The target is a class II aldolase/adducin family protein from Pseudomonadota.

Target sequence: TALSVVTAPENTVRQRVSAEEWEVRVKLAAASRLAALFRWTDHIYTHFSARVPGPDEHFLINAFGLLFDEITASNLVKVDVDGTIIDDPLGLGINQAGYVIHSAIHRARHDLKAVLH

Starting minibinder: QGVSEAELASMAADFRRFLREGPTEDDIREMRARLHRLNPDGQQRVFNVLWEVLEEEGAEPRQ

Structure prediction before any mutation:
């Protein structure tokens, strides 16, 4: 049917997050496309994360099991500094062990808005 | 191996061009080789440069 000319998952997340968070999501998705294109690191064991602007200590990180070229602005997982899931659009979760180093970096280096590890 | 400030500046210029025009096949091949030679700290520094370039495009006011 012509029920939807709009891709629902991306519109749904875009509608519920701030414009500032959406911009970070778009930047992370663009970075992940380039990382995939350039074969930057081992895709299975590499994660990136970025700080969400605002008063909360929230971060975006790639969903568990997705390759870098599968990541979109809409499918990133939002977590707190401890890795507690705040918003997980696909329900895939994160690699908690992989997030430990990102958490340590974000706690130590507030000047780093995004981390690749 | 590490990465020099001169190489980081060159990569920043390359990233701006890639975002504007898309990379060519030669660009992709060259960047893969450059990144593959870097140690993890060097790769992190290149990523920081990419993020700064992306922020330039998204953070600047539109007139």
């Amino acid at each position: 049917t012509a029920l939807s000319v709009v891709t629902a998952p991306e519109n749904t997340v875009r509608q519920r997050v701030s414009a500032e968070e959406w911009e970070v999501r778009v930047k992370l998705a663009a970075a992940s496309r380039l990382a995939a294109l350039f074969r930057w690191t081992d895709h299975i064991y590499t994660h990136f994360s970025a700080r969400v602007p605002g008063p909360d200590e929230h971060f975006l990180i790639n969903a568990f099991g997705l390759l870098f070229d599968e990541i979109t602005a809409s499918n990133l997982v939002k977590v707190d500094v401890d890795g507690t899931i705040i918003d997980d659009p696909l329900g895939l979760g994160i690699n908690q062990a992989g997030y430990v180093i990102h958490s340590a970096i974000h706690r130590a280096r507030h000047d780093l808005k995004a981390v690749l590890h | 191996q590490g990465v020099s400030e001169a190489e980081l500046a060159s990569m920043a210029a390359d990233f701006r061009r890639f975002l504007r025009e898309g990379p060519t096949e030669d660009d992709i091949r060259e960047m893969r080789a450059r990144l593959h030679r870097l140690n993890p700290d060097g790769q992190q520094r290149v990523f920081n440069v990419l993020w700064e370039v992306l922020e330039e495009e998204g953070a600047e006011p539109r007139q």

Every structure and every effect on binding described here comes from computation, with nothing measured in an experiment.

## Leucine at 47

Should we worry that F47L might wreck binding? No, it is predicted to enhance it. In the binder's third helix, F47 lies against target W40, F48, A114, V115 and L116. Leucine gives up W40 but keeps the rest. Binder Q43 and Q44 gain hydrogen bonds to the backbone of target W40 and A114, respectively, and binder W51 reaches target K113, although binder F15 and L54 lose some packing. The smaller side chain may let the helix settle more snugly. This mutant becomes the working design.

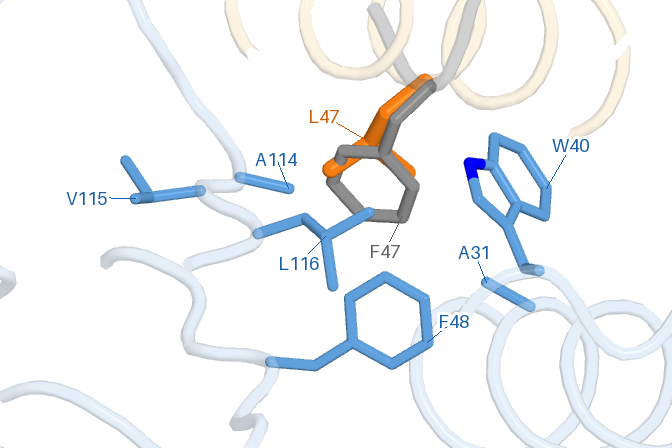
F47L, with the old side chain in gray, the new one in orange, and target residues including W40, F48 and L116 in blue. These views use one predicted model apiece and draw its polar contacts as dashes; the text follows the consensus of the predictions, so the two can differ.

## Positions 43 and 51

Does pairing Q43M with W51I improve binding, or is it a liability? It's a major predicted liability, and we keep neither change. Both sit in the third helix. Methionine still touches target W40 and adds Y45, but cannot make glutamine's hydrogen bond. W51 spreads across target V24, K27, L28, A50, K113 and A114, whereas isoleucine only grazes A31 and A114. Losing the broad ring is the likelier cause, though the pair doesn't isolate it.

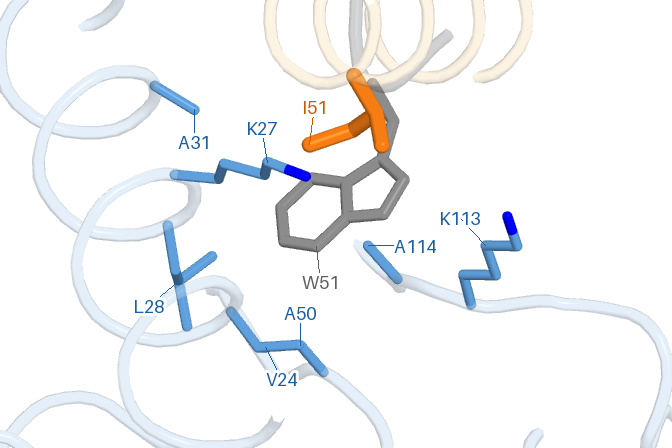
W51I beside target V24, K27, L28, A31 and A114.

## Lysine at 43

Does Q43K make the complex less stable? No, predicted stability is about the same. Lysine loses the hydrogen bond to the backbone of target W40 but still rests against that residue, and binder F15 regains its own contact there. The bond appears dispensable. With nothing clearly gained, Q43 stays.

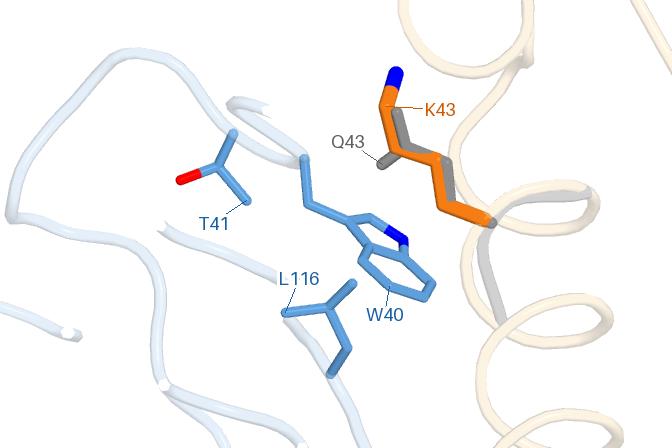
Q43K near target W40, T41 and L116.

## Histidine at 55

Is there reason to fear E55H? No, the prediction leaves binding essentially alone. Late in the third helix, E55 forms salt bridges with target K27 and K113. Histidine replaces them with hydrogen bonds to target E23 and K27, while binder L54 recovers target A31. One set of polar contacts seems to stand in for the other, and the working design keeps E55.

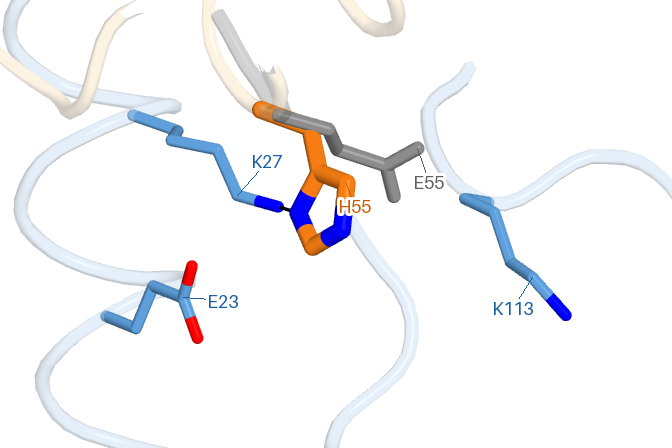
E55H with target E23, K27 and K113.

## Positions 32 and 54

Do R32I and L54A together help or hurt? They are predicted to hurt badly, and both are dropped. R32, in the second helix, hydrogen-bonds to the backbone of target L37 and lies along F38 and R39. L54, in the third, covers target K27 and A30. Isoleucine cannot make that bond, and alanine offers far less packing surface. The mutant can't be placed reliably on the target, so there are no new contacts to help apportion blame.

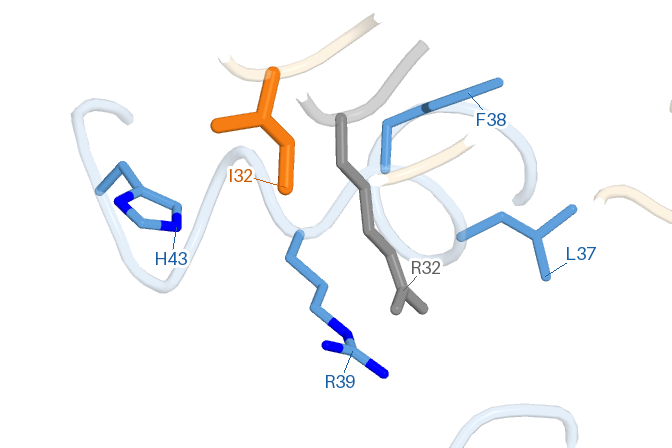
R32I by target L37, F38 and R39.

## Asparagine at 35

Does L35N weaken the association? Yes, the modelled association is much weaker. From the second helix, L35 touches both target F38 and W40, while asparagine retains only W40. Binder I28, Q43 and L54 lose contacts too. A polar amide is probably a poor partner for these aromatic rings, and L35 stays.

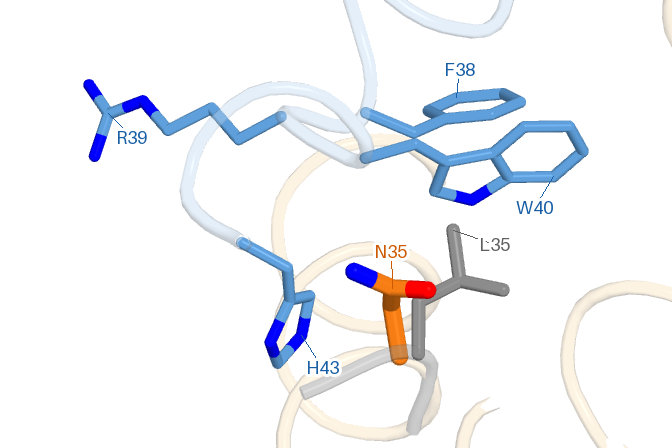
L35N next to target F38 and W40.

## Positions 46 and 58

Should V46G with G58I make us nervous? Yes, binding is predicted to worsen sharply. Glycine removes the third helix's contact between V46 and target W40, and it tends to destabilize helices. Isoleucine, in the following loop, finds target V26, A29 and A30, where G58 had no lasting contact. But the binder now sits differently, so this is no simple addition to the old interface. Either change could be responsible, and neither is kept.

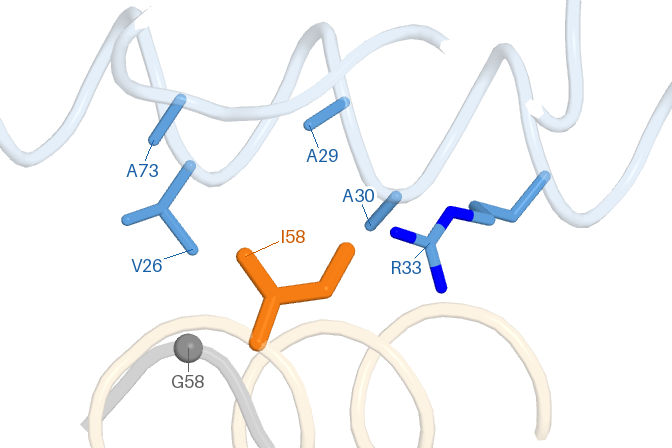
G58I near target V26, A29 and A30, with the old binder laid onto the new pose.

## Positions 18 and 32

Is F18L with R32E an asset or a liability? It's a large liability in the prediction, and we leave both behind. In the first helix, leucine still touches target F38, as F18 does. Glutamate at 32 might seem a better neighbor for target R39 than arginine, yet it forms no salt bridge, loses target L37 and F38, and lands near the negative charge of target D42. Binder Q43 also switches its hydrogen bond from target W40 to Y45. The glutamate looks suspect, but the smaller residue at 18 may contribute.

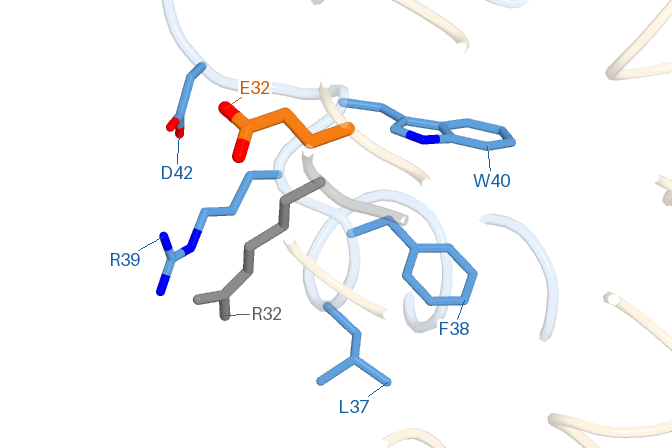
R32E among target L37, F38, R39 and D42.

## Positions 54 and 62

Do L54F and R62L destabilize the complex? No, it is predicted to become more stable. Phenylalanine keeps leucine's contacts with target K27 and A30 and extends to A31 and L34. Position 62, in the binder's tail, has no consistent target contact before or after. Binder A59 picks up target K27, while Q43 loses its hydrogen bond and E55 some packing. Fuller coverage of the target helix by the ring is a plausible explanation, though the changes aren't tested separately. Both enter the working design.

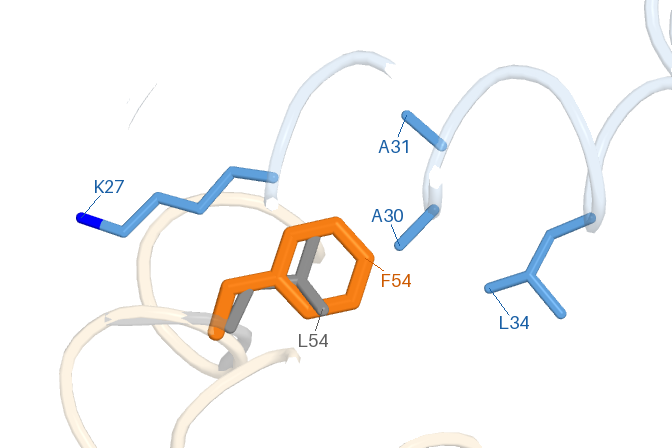
L54F against target K27, A30, A31 and L34.

## Tyrosine at 51

Need we worry about W51Y? Yes, computed binding falls steeply. Tyrosine holds on to target K27 and A114 and hydrogen-bonds to the backbone of L28, but no longer reaches V24, A50 or K113. As with isoleucine earlier, a smaller side chain seems unable to fill the space that tryptophan occupies. W51 stays.

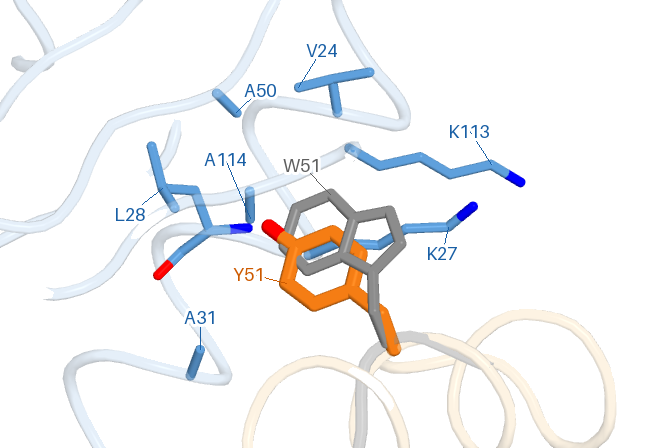
W51Y with target V24, K27, L28, A50, K113 and A114.

## Lysine at 18

Does F18K improve binding or set it back? It's a severe predicted setback, and F18 is retained. The first helix loses a ring that leans on target F38, and no dependable pose emerges for the mutant. A charge may suit this hydrophobic spot poorly, or the change may disturb the binder's own fold.

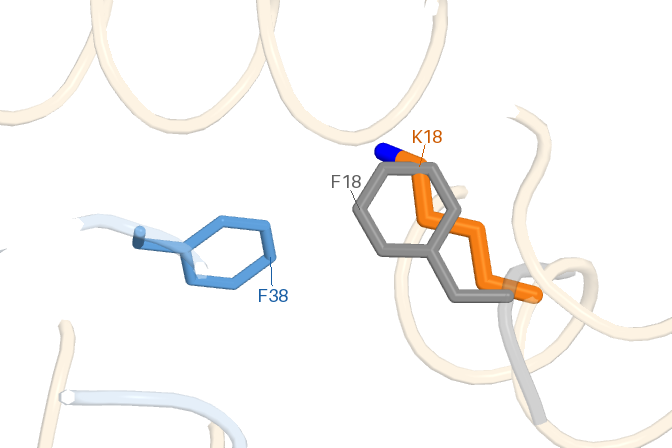
F18K beside target F38.

## Valine at 59

Does A59V loosen the association? No, its modelled stability hardly moves. In the loop after the third helix, valine trades alanine's contact with target K27 for V26, which binder P61 now touches too. These peripheral contacts seem to count for little, and A59 stays.

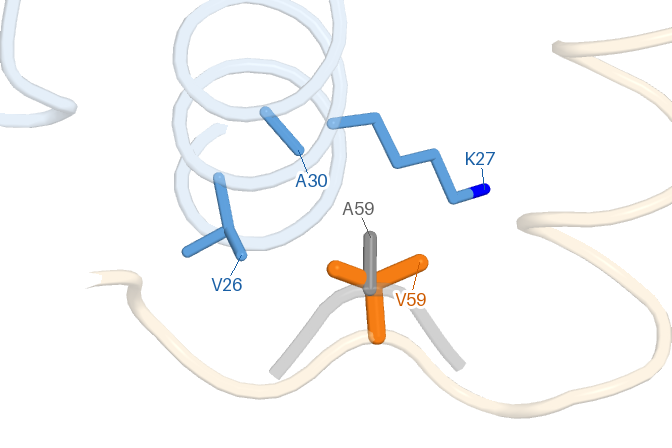
A59V near target V26, K27 and A30.

## Phenylalanine at 43

Could Q43F damage binding? Yes, binding is predicted to worsen. Glutamine now touches only target W40. The ring adds target H43, Y45 and L116, and binder P40 also meets Y45. However, binder V46 and L50 both lose target W40. Unlike flexible lysine, a rigid ring may crowd its neighbors away from that tryptophan. We keep Q43.

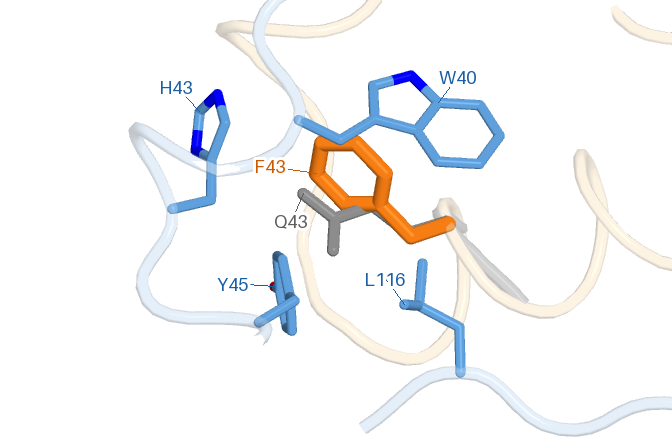
Q43F among target W40, H43, Y45 and L116.

## Glutamine at 35

Is L35Q a help or a hindrance? It's predicted to be a serious hindrance. Like asparagine, glutamine keeps target W40 but loses F38, and binder Q43 again slips off W40. A longer amide does not solve the problem, which suggests the site needs leucine's nonpolar character. L35 remains.

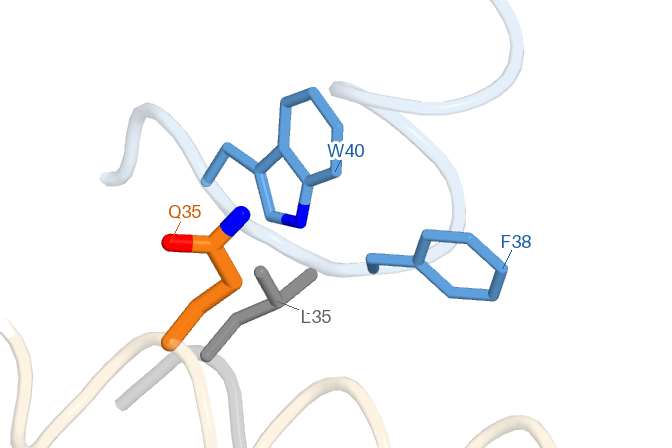
L35Q by target F38 and W40.

## Isoleucine at 59

Does A59I make the complex less stable? No, computed stability is about level. Isoleucine keeps alanine's contact with target K27 and adds V26, while binder P61 reaches target W22 and V26. As with valine, extra packing from this loop brings no clear benefit, so the working design is unchanged.

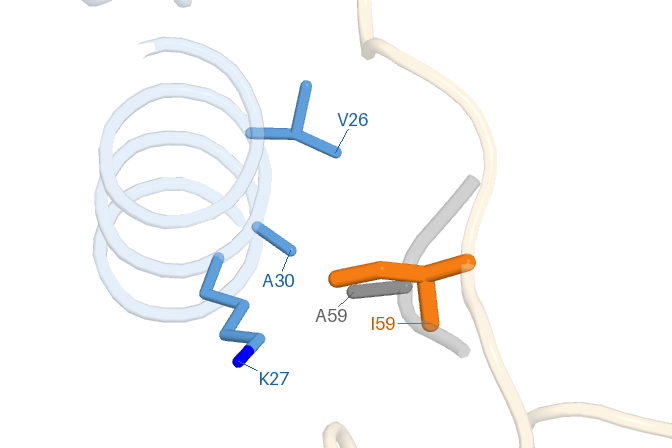
A59I alongside target V26, K27 and A30.

## Leucine at 46

Is V46L cause for concern? Yes, it is expected to weaken binding. Leucine touches target W40 just as valine does, and binder F15 gains target L34 and F38. Meanwhile binder Q43 loses target W40, and binder L50 loses target A31. The longer side chain may nudge the third helix out of place, though the contacts alone don't settle it. V46 stays.

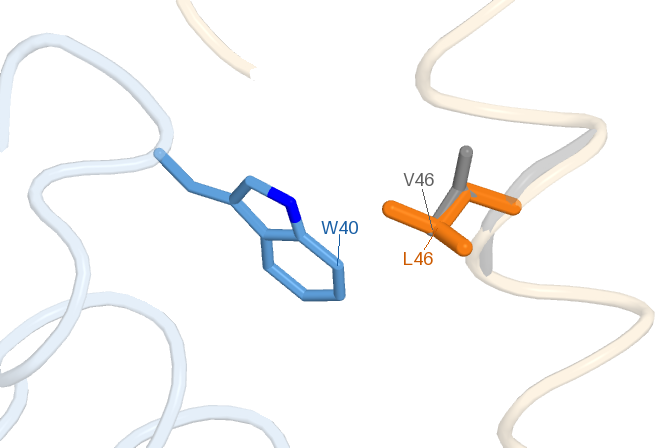
V46L against target W40.

## Isoleucine at 23

Does P23I improve binding, or is it a liability? It improves predicted binding. In the loop between the first two helices, proline only brushes target L37. Isoleucine rests against both L37 and F38, plausibly covering more of this hydrophobic patch. Binder I28 gives up target F38, and binder E60 gains target V26. The change joins the working design.

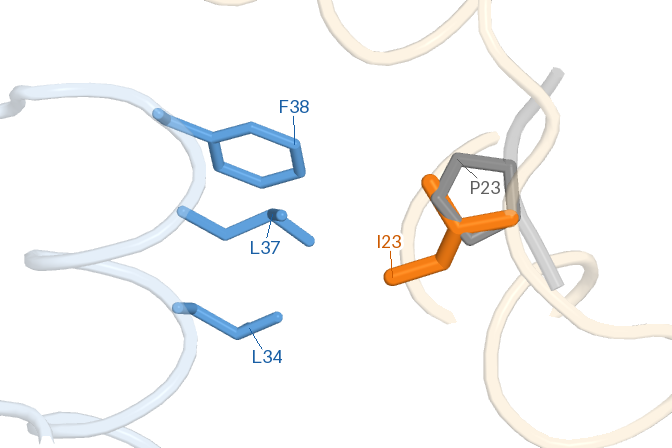
P23I with target L34, L37 and F38.

## Positions 32 and 51

Do R32E and W51F make the association less stable? Yes, far less stable in the prediction. The binder adopts a different pose. Glutamate touches target L37 without arginine's hydrogen bond or its contacts with F38 and R39. Phenylalanine leaves tryptophan's site entirely and meets target Y45. With both anchors altered, we can't single out either, and both changes are discarded.

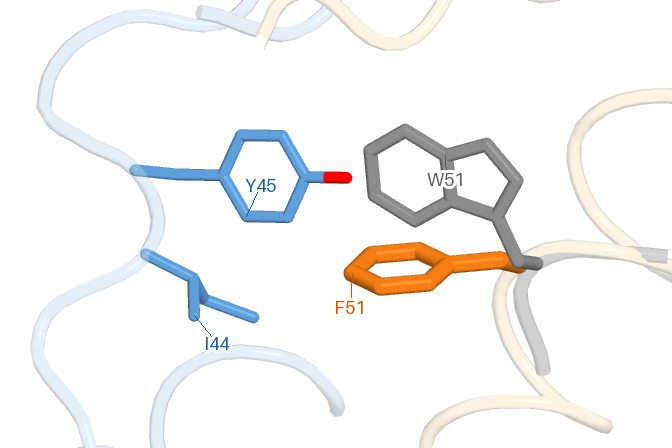
W51F near target I44 and Y45, with the old binder laid onto the new pose.

## What this target wants

The best design carries P23I, F47L, L54F and R62L. It has a confidently modelled interface and is predicted to bind far better than the start.

Final sequence: QGVSEAELASMAADFRRFLREGITEDDIREMRARLHRLNPDGQQRVLNVLWEVFEEEGAEPLQ

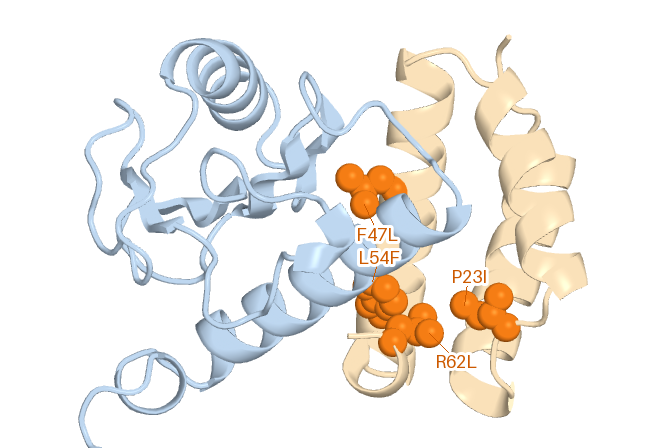
The final complex, with the target in pale blue, the binder in pale orange, and side chains that differ from the start as orange spheres.

The predictions favor well-fitted hydrophobic packing in two regions. Around target L37, F38 and W40, they favor binder F18, I23, L35 and a compact V46, supported by I28 and M31. Binder R32 looks worth keeping for its reach to the backbone of target L37, despite the nearby R39, although it is only ever changed alongside another residue.

Along the binder's third helix, they favor leucine at 47 against target F48 and A114 through L116, and a full tryptophan at 51 between target K27, L28 and A114. Phenylalanine at 54, tested only with R62L, covers target K27, A30 and A31. Binder L50 adds packing, and Q44 hydrogen-bonds to the target backbone. In the final model, binder L62 also reaches target R33 and L34.

There is some freedom in the binder, with lysine tolerated at 43, histidine at 55, and valine or isoleucine at 59. The predictions argue against a charge like lysine's at 18, polar amides at 35, a bulky ring at 43, extra length at 46 and anything smaller than tryptophan at 51. Added contacts seem to help only where they leave the neighboring anchors well seated.